Designing a nanobody against ribosomal protein eL20

How can a binder grip a surface where charged and oily side chains lie side by side? That is the problem posed by this site on the large ribosomal subunit protein eL20 from Candidatus Nanopusillus sp. A helix presents E46, K47, L50 and Y54, with N45 in the loop just before it, and a strand presents K69, I70, K71, E72 and I73. Covering the nonpolar groups is favorable, but taking water away from a charge is costly unless a polar partner replaces it.

Target sequence: MDKKVFRIKGVIVKRKLLRPKIKKEGLPTYRRVVITFERELVAVNEKDALEKIYSLYGGIHRVKRFQIKIKEIKEVPIEEVKDLQLKKFLLAIQNGEI

Starting nanobody: QVKLEESGGGLVQAGGSLRLSCAASERTSSIIEMAWFRQAPGAEREFVAVILVSSGSAYYADSVKGRFTISRDNAKVTVYLQMNNLKREDTAVYFCAVDEFIGLSDNPRDYEYWGQGTQVTVSS

Predicted structure:
């Protein structure tokens, strides 16, 4: 399977505890927080890219799968990669440097 | 609300072909993937195929791979299921479903809007 670079766009939906500065009672007040994300990663197809996104946000960031809403997956050529670290790594591979 | 209209079902002899269509009431940025599921009497709803509307990339259940082809017409947000070499085991009500998020899921619970279904019956 040939590996490709995918750009994934989506949102993470979280609940944020509002600080009760004015309220005298300890009743918690929550609001929905929507955080947009855009990630570039290496994968063999869109299904592989999805699993990598869920793993990335689920393991380290304590984000459940139902909180991650994927809006776009696009294959991108190396020259269009925005992530400079990833681009440098991919170019090094392409040039036989690693 | 997205309204889905399936068509193309019917009675066909084993080895024959049918083409199912699923038209969405309108194209919006919230319709990102479209899928076909099927349900035989007394069975759970089974994944058949899914297509990403933007790219046309498609994924299939193993039981239909090589015989069924999912495709799309982005001008009307219409998805087709070409079913070739039909077998008795393909007899079911076929449902189209849409999701406003990308999941490429074989789980019917991940799909938000559903059509009413179209009957496919394979005889002999």
């Amino acid at each position: 399977m040939d590996k490709k670079v995918f750009r994934i766009k989506g949102v993470i939906v979280k609940r944020k505890l509002l600080r009760p500065k004015i309220k005298k009672e300890g009743l918690p007040t929550y609001r929905r927080v929507v955080i947009t994300f855009e990630r570039e990663l290496v994968a063999v197809n869109e299904k592989d890219a999805l699993e990598k996104i869920y793993s990335l946000y689920g393991g380290i960031h304590r984000v459940k799968r139902f909180q991650i809403k994927i809006k776009e997956i696009k294959e991108v050529p190396i020259e269009e990669v925005k992530d400079l670290q990833l681009k440098k790594f991919l170019l090094a591979i392409q040039n036989g440097e690693i | 609300q997205v309204k889905l209209e399936e068509s193309g079902g019917g009675l066909v002899q084993a080895g024959g072909s049918l083409r199912l269509s699923c038209a969405a009431s309108e194209r919006t940025s919230s319709i990102i993937e479209m899928a076909w599921f099927r349900q035989a009497p007394g069975a759970e709803r089974e994944f058949v195929a899914v297509i990403l509307v933007s790219s046309g990339s498609a994924y299939y259940a193993d039981s239909v791979k090589g015989r069924f082809t999912i495709s799309r017409d982005n001008a009307k947000v219409t998805v087709y299921l070409q079913m070739n070499n039909l077998k008795r085991e393909d007899t079911a009500v076929y449902f189209c479903a849409v999701d406003e998020f990308i999941g490429l899921s074989d789980n019917p619970r991940d799909y938000e809007y559903w059509g009413q279904g179209t009957q496919v019956t394979v005889s002999s």

Residues are numbered sequentially along each chain, not by an antibody scheme. All structures and changes in binding described here are computed predictions, and none is confirmed by measurement.

In the starting model, the nanobody's CDR2 loop meets the beginning of the helix: L52 lies against target E46, S57 and Y59 hydrogen bond to it, and Y59 also rests on K47. In CDR3, F101 and I102 lie along the target strand, while L104 covers part of the helix. I32 in CDR1 reaches target K71. Each variant makes one substitution in the running best, initially this starting design, and is compared with it.

Variant 1. What does S29T, which adds a methyl group to a small polar residue in CDR1, do to binding? Result: affinity is expected to stay about the same. Neither serine nor threonine makes lasting contact with the target, so the extra methyl has no evident partner. The starting design remains the running best.

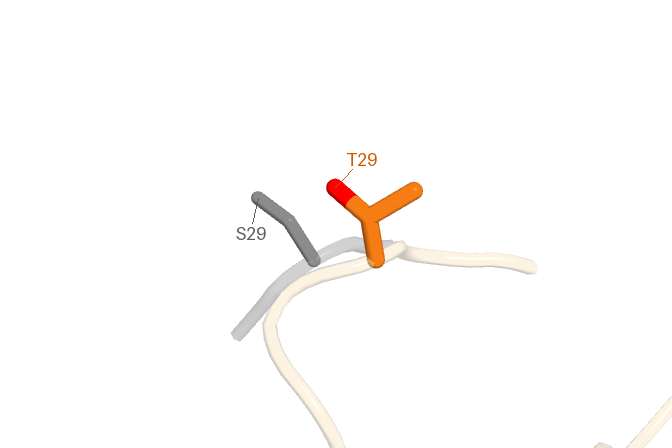
S29T, with no target residue near enough to draw; in the close-ups the old side chain is gray, the new one orange and target residues blue. In every panel, a dashed line is a polar contact in that particular model; some don't hold up in repeat predictions, and the text doesn't count them.

Variant 2. What follows from A58G, which removes a methyl group in CDR2? Result: the substitution is expected to enhance affinity, and it is carried forward. Neither residue holds a contact with the target, so contacts do not explain the gain. Glycine allows backbone angles that alanine disfavors and might help its neighbors, S57 and Y59, settle against target E46, but that is an inference.

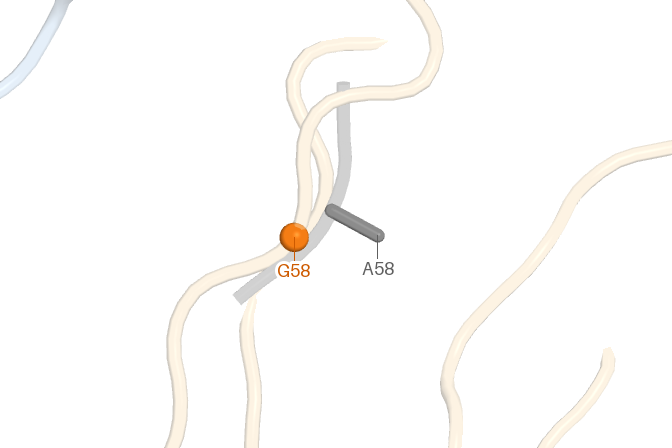
A58G, with no target residue close enough to be shown.

Variant 3. Can a small amide stand in for an aromatic ring in CDR2, as in Y59N? Result: this change is expected to reduce affinity greatly, and the running best keeps Y59. The tyrosine lies against target N45 and K47 and hydrogen bonds to E46, including its backbone. With asparagine, the nanobody cannot be placed reliably on the target, so no new contacts can be described. Asparagine can form hydrogen bonds, but it probably lacks the reach and broad surface needed here.

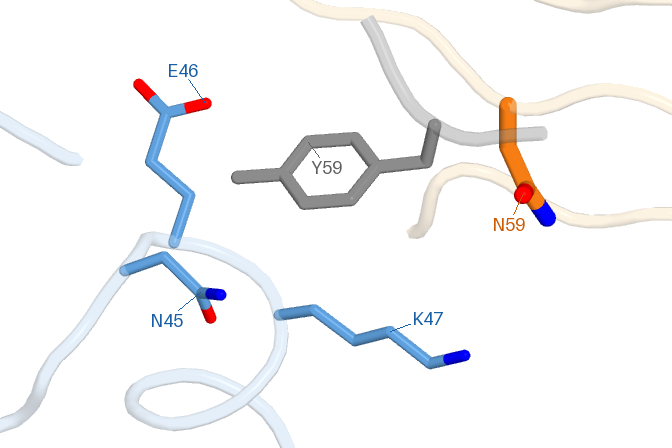
Y59N, shown with target N45, E46 and K47.

Variant 4. How does CDR3 respond to G103S, which puts a small side chain between I102 and L104? Result: the serine is expected to enhance affinity and joins the running best. Like the glycine, it only grazes target L50 and Y54, so no new contact accounts for the gain. Serine may restrict the loop's flexibility while remaining small enough to fit beside the helix.

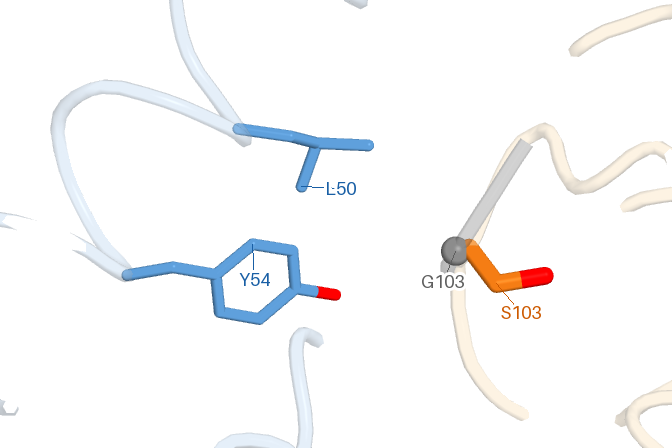
G103S beside target L50 and Y54.

Variant 5. What happens when I32K brings a positive charge into CDR1, near target K71? Result: the variant is expected to enhance affinity and becomes the running best. Both isoleucine and lysine only brush K71, and the flexible lysine can presumably keep its charge in water. Elsewhere, the backbone of nanobody L104 gains a hydrogen bond to target K47. The benefit may therefore be indirect, through a shift in how CDR3 sits.

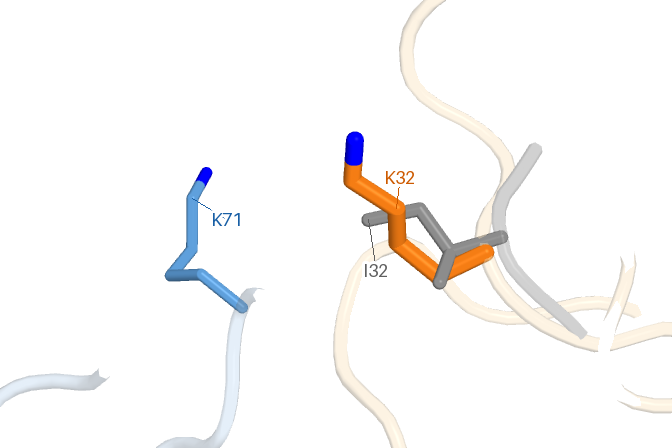
I32K near target K71.

Variant 6. Is a hydroxyl on a short side chain enough in CDR2, as in Y59T? Result: threonine is expected to reduce affinity, so Y59 stays. The tyrosine's contacts with target N45, E46 and K47 disappear, and threonine forms no stable replacements. Together with Y59N, this suggests that a polar group needs the length and surface of the ring to serve this position.

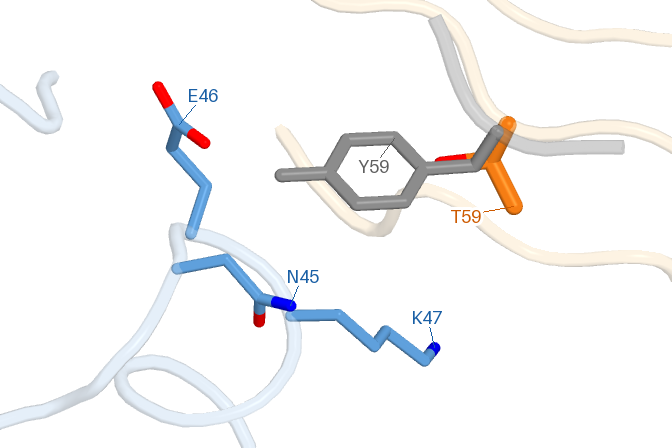
Y59T, shown with target N45, E46 and K47.

Variant 7. What is the effect of S55D, which exchanges a CDR2 hydroxyl for a carboxylate? Result: it is expected to reduce affinity sharply and is not kept. In the running best, S55 hydrogen bonds to target E46. Aspartate cannot donate that bond in its usual charged state, and it places a negative charge near the glutamate's own. Nanobody L52 also loses its contact with E46, which is consistent with repulsion disturbing the loop.

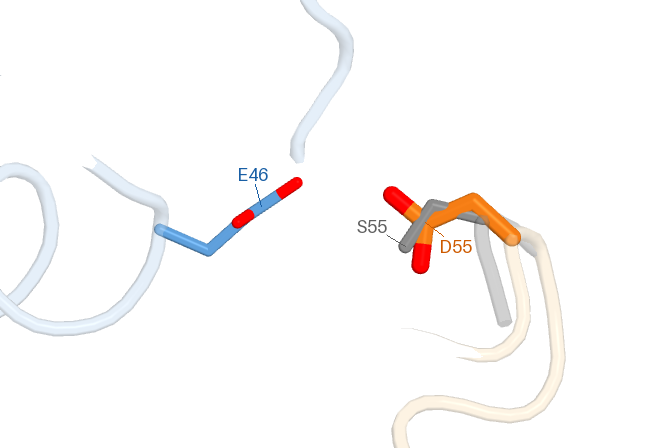
S55D next to target E46.

Variant 8. And what of the same exchange two residues along, S57D? Result: affinity is expected to be essentially unchanged, and the running best retains S57. Here too a hydrogen bond to target E46 gives way to a nearby like charge, but the aspartate rests against E46 and no contact is lost elsewhere. That packing may offset the cost, although the contacts do not fully explain the contrast with position 55. Two serines bonded to the same glutamate need not be equally important.

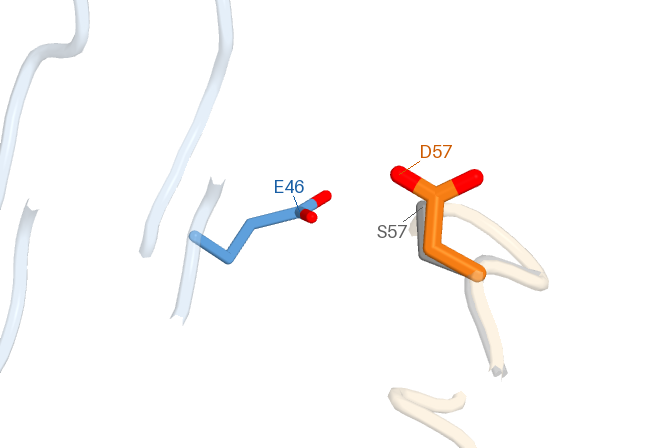
S57D next to target E46.

Variant 9. How does the interface take I102T, which keeps a branched side chain in CDR3 but makes it smaller and more polar? Result: the change is expected to reduce affinity substantially, so I102 stays. In the running best, the isoleucine lies against target I70, E72 and I73, and its backbone hydrogen bonds to that of I70. Threonine keeps the bond and the packing with I70 but loses E72 and I73. Nanobody L52 now reaches I73, apparently without making up the loss. The backbone bond seems to need a well-fitting nonpolar side chain alongside it.

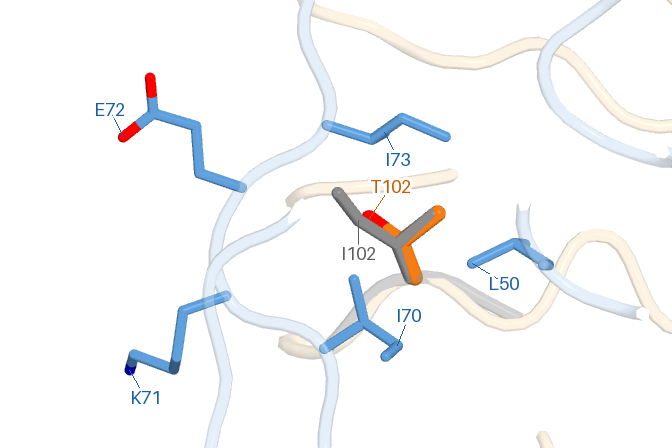
I102T among target L50, I70, K71, E72 and I73.

Variant 10. Could I102K pair a positive charge with target E72? Result: lysine is expected to reduce affinity severely and is set aside. The modelled complex has no dependable arrangement, so there is no evidence of a salt bridge to replace the isoleucine's contacts with the strand. A long, charged side chain is probably a poor match for a space bordered by target I70 and I73.

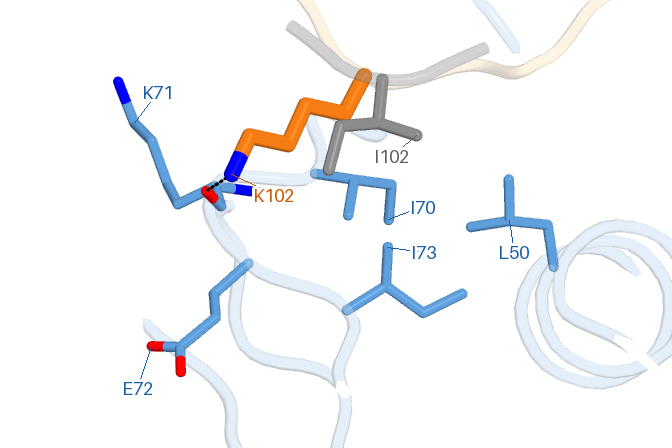
I102K among target L50, I70, K71, E72 and I73.

Variant 11. Which suits the lysines of the target strand, a ring or the polar amide introduced into CDR3 by F101Q? Result: glutamine is expected to reduce affinity, and F101 is retained. Phenylalanine lies against target K69 and K71, whereas glutamine keeps only K69. The hydrogen bond from the L104 backbone to target K47 is also lost. Lysine has a long hydrocarbon stem beneath its charge, and a flat ring probably covers those stems better than an amide does.

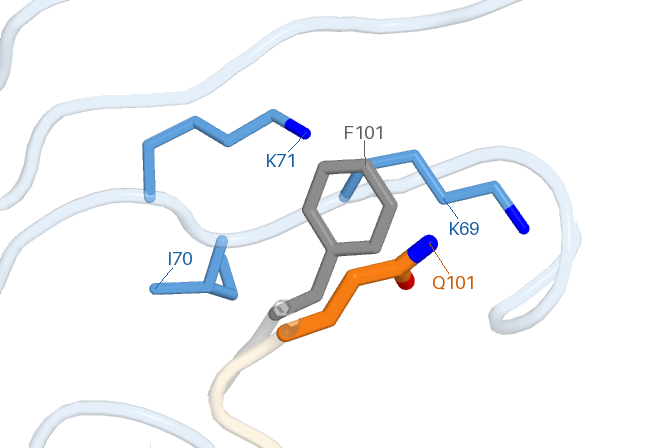
F101Q, shown with target K69, I70 and K71.

Variant 12. What does S103I do by offering a larger nonpolar side chain to target L50 and Y54? Result: it is expected to reduce affinity markedly, and the running best keeps S103. Isoleucine, like serine, makes only glancing contact with those residues, and the neighboring L104 loses its backbone hydrogen bond to target K47. Across glycine, serine and isoleucine, this position seems to shape the loop more than to grip the target, and branched bulk may distort it.

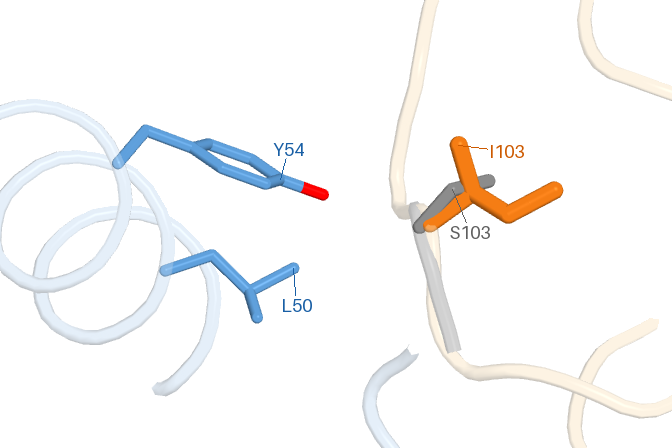
S103I beside target L50 and Y54.

Variant 13. Does it matter if E33Q removes a negative charge from CDR1? Result: no appreciable change in affinity is expected, and the running best is unaltered. Neither glutamate nor glutamine stays in contact with the target, which fits a small role for this charge in binding.

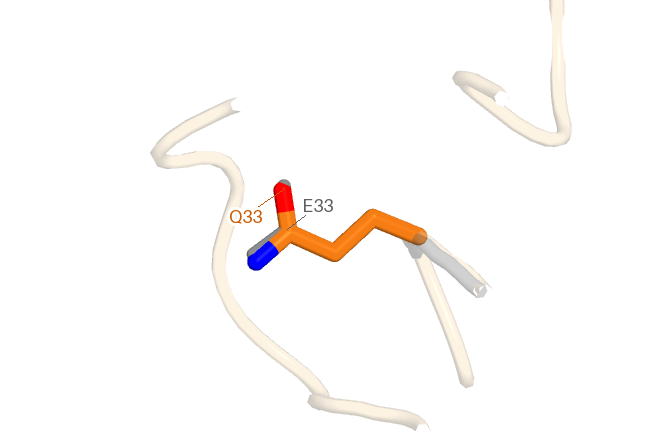
E33Q, with no target residue within drawing range.

Variant 14. What comes of I102F, which keeps this CDR3 position nonpolar but enlarges it? Result: the ring is expected to reduce affinity strongly, so I102 stays. Phenylalanine preserves the backbone bond to target I70 and the packing with I70, E72 and I73, and it adds K71. However, the L104 backbone loses its hydrogen bond to target K47, so the ring may be accommodated at the expense of the loop's fit on the helix. Taken with threonine and lysine, this suggests that shape matters here as well as nonpolar character.

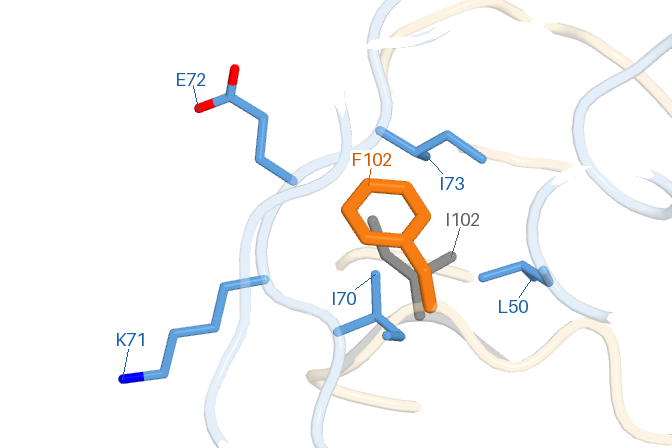
I102F among target L50, I70, K71, E72 and I73.

Variant 15. What about D99T, which removes a charge near the base of CDR3? Result: the substitution is expected to reduce affinity by a wide margin and is not adopted. Neither residue has a persistent target contact, and elsewhere nanobody L52 gains target I73 while I102 gains L50. These contacts do not explain the loss. The aspartate may support the loop's conformation from within the nanobody.

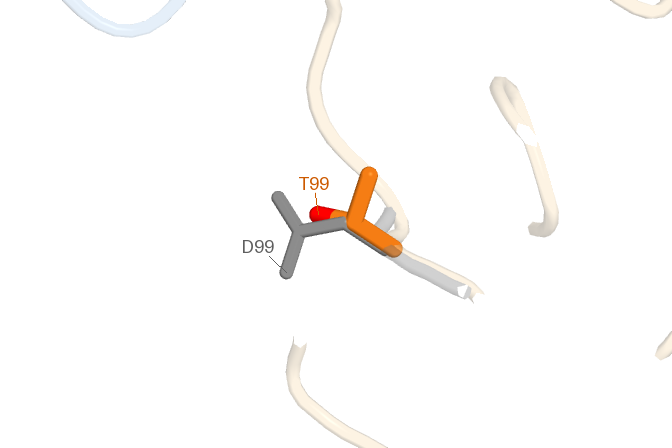
D99T, with no target residue near enough to appear.

Variant 16. Can L104R in CDR3 take advantage of the negative charge on target E46? Result: arginine is expected to reduce affinity greatly, and L104 remains. Leucine lies against target E46, K47 and L50, with its backbone hydrogen bonded to K47. With arginine, the binding geometry becomes too uncertain to assign contacts. A bulky positive group probably suits neither the oily L50 nor the like-charged K47.

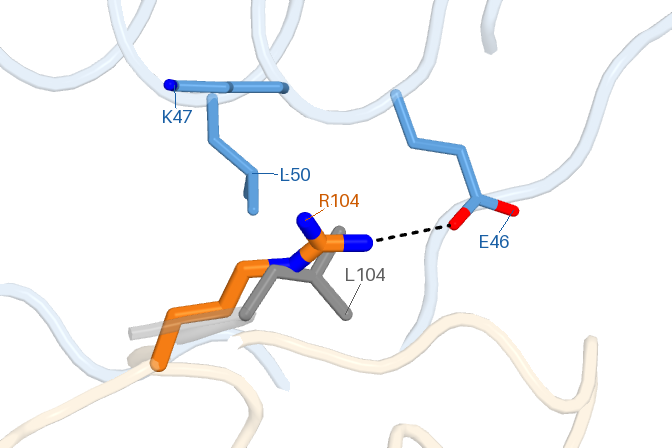
L104R, shown with target E46, K47 and L50.

The best design overall comes from variant 5 and carries I32K+A58G+G103S. It is expected to enhance affinity greatly relative to the start, and its interface is modelled with confidence.

Final nanobody: QVKLEESGGGLVQAGGSLRLSCAASERTSSIKEMAWFRQAPGAEREFVAVILVSSGSGYYADSVKGRFTISRDNAKVTVYLQMNNLKREDTAVYFCAVDEFISLSDNPRDYEYWGQGTQVTVSS

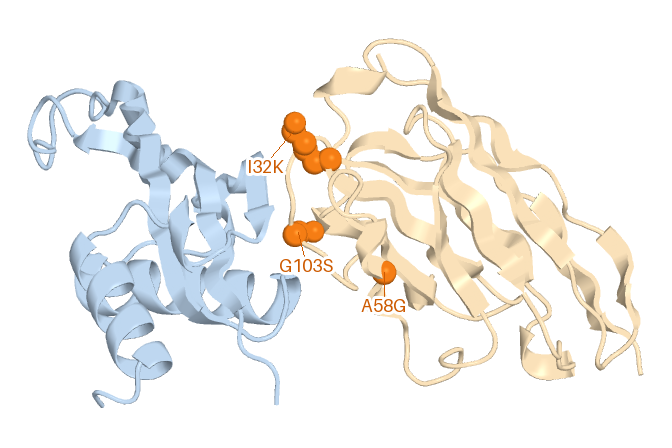
The final complex, with the target in pale blue, the nanobody in pale orange and the side chains that differ from the start as orange spheres.

What does this target want from a binder? The predictions favor a hold on both helix and strand. At the helix, target E46 is surrounded by nanobody L52 and the hydroxyls of S55, S57 and Y59, with the tyrosine ring also covering N45 and K47. L104 supplies a nonpolar partner for target L50 and a backbone hydrogen bond to K47. At the strand, the predictions favor an aromatic ring at nanobody position 101 against K69 and K71, and isoleucine at 102 against I70, E72 and I73, paired backbone to backbone with I70.

Around this core, they favor lysine at nanobody position 32, glycine at 58, aspartate at 99 and serine at 103, although none makes substantial contact with the target. They disfavor short side chains at 59, negative charge at 55 (though it is tolerated at 57), positive charge at 102 or 104, a smaller polar or larger aromatic residue at 102, and branched bulk at 103.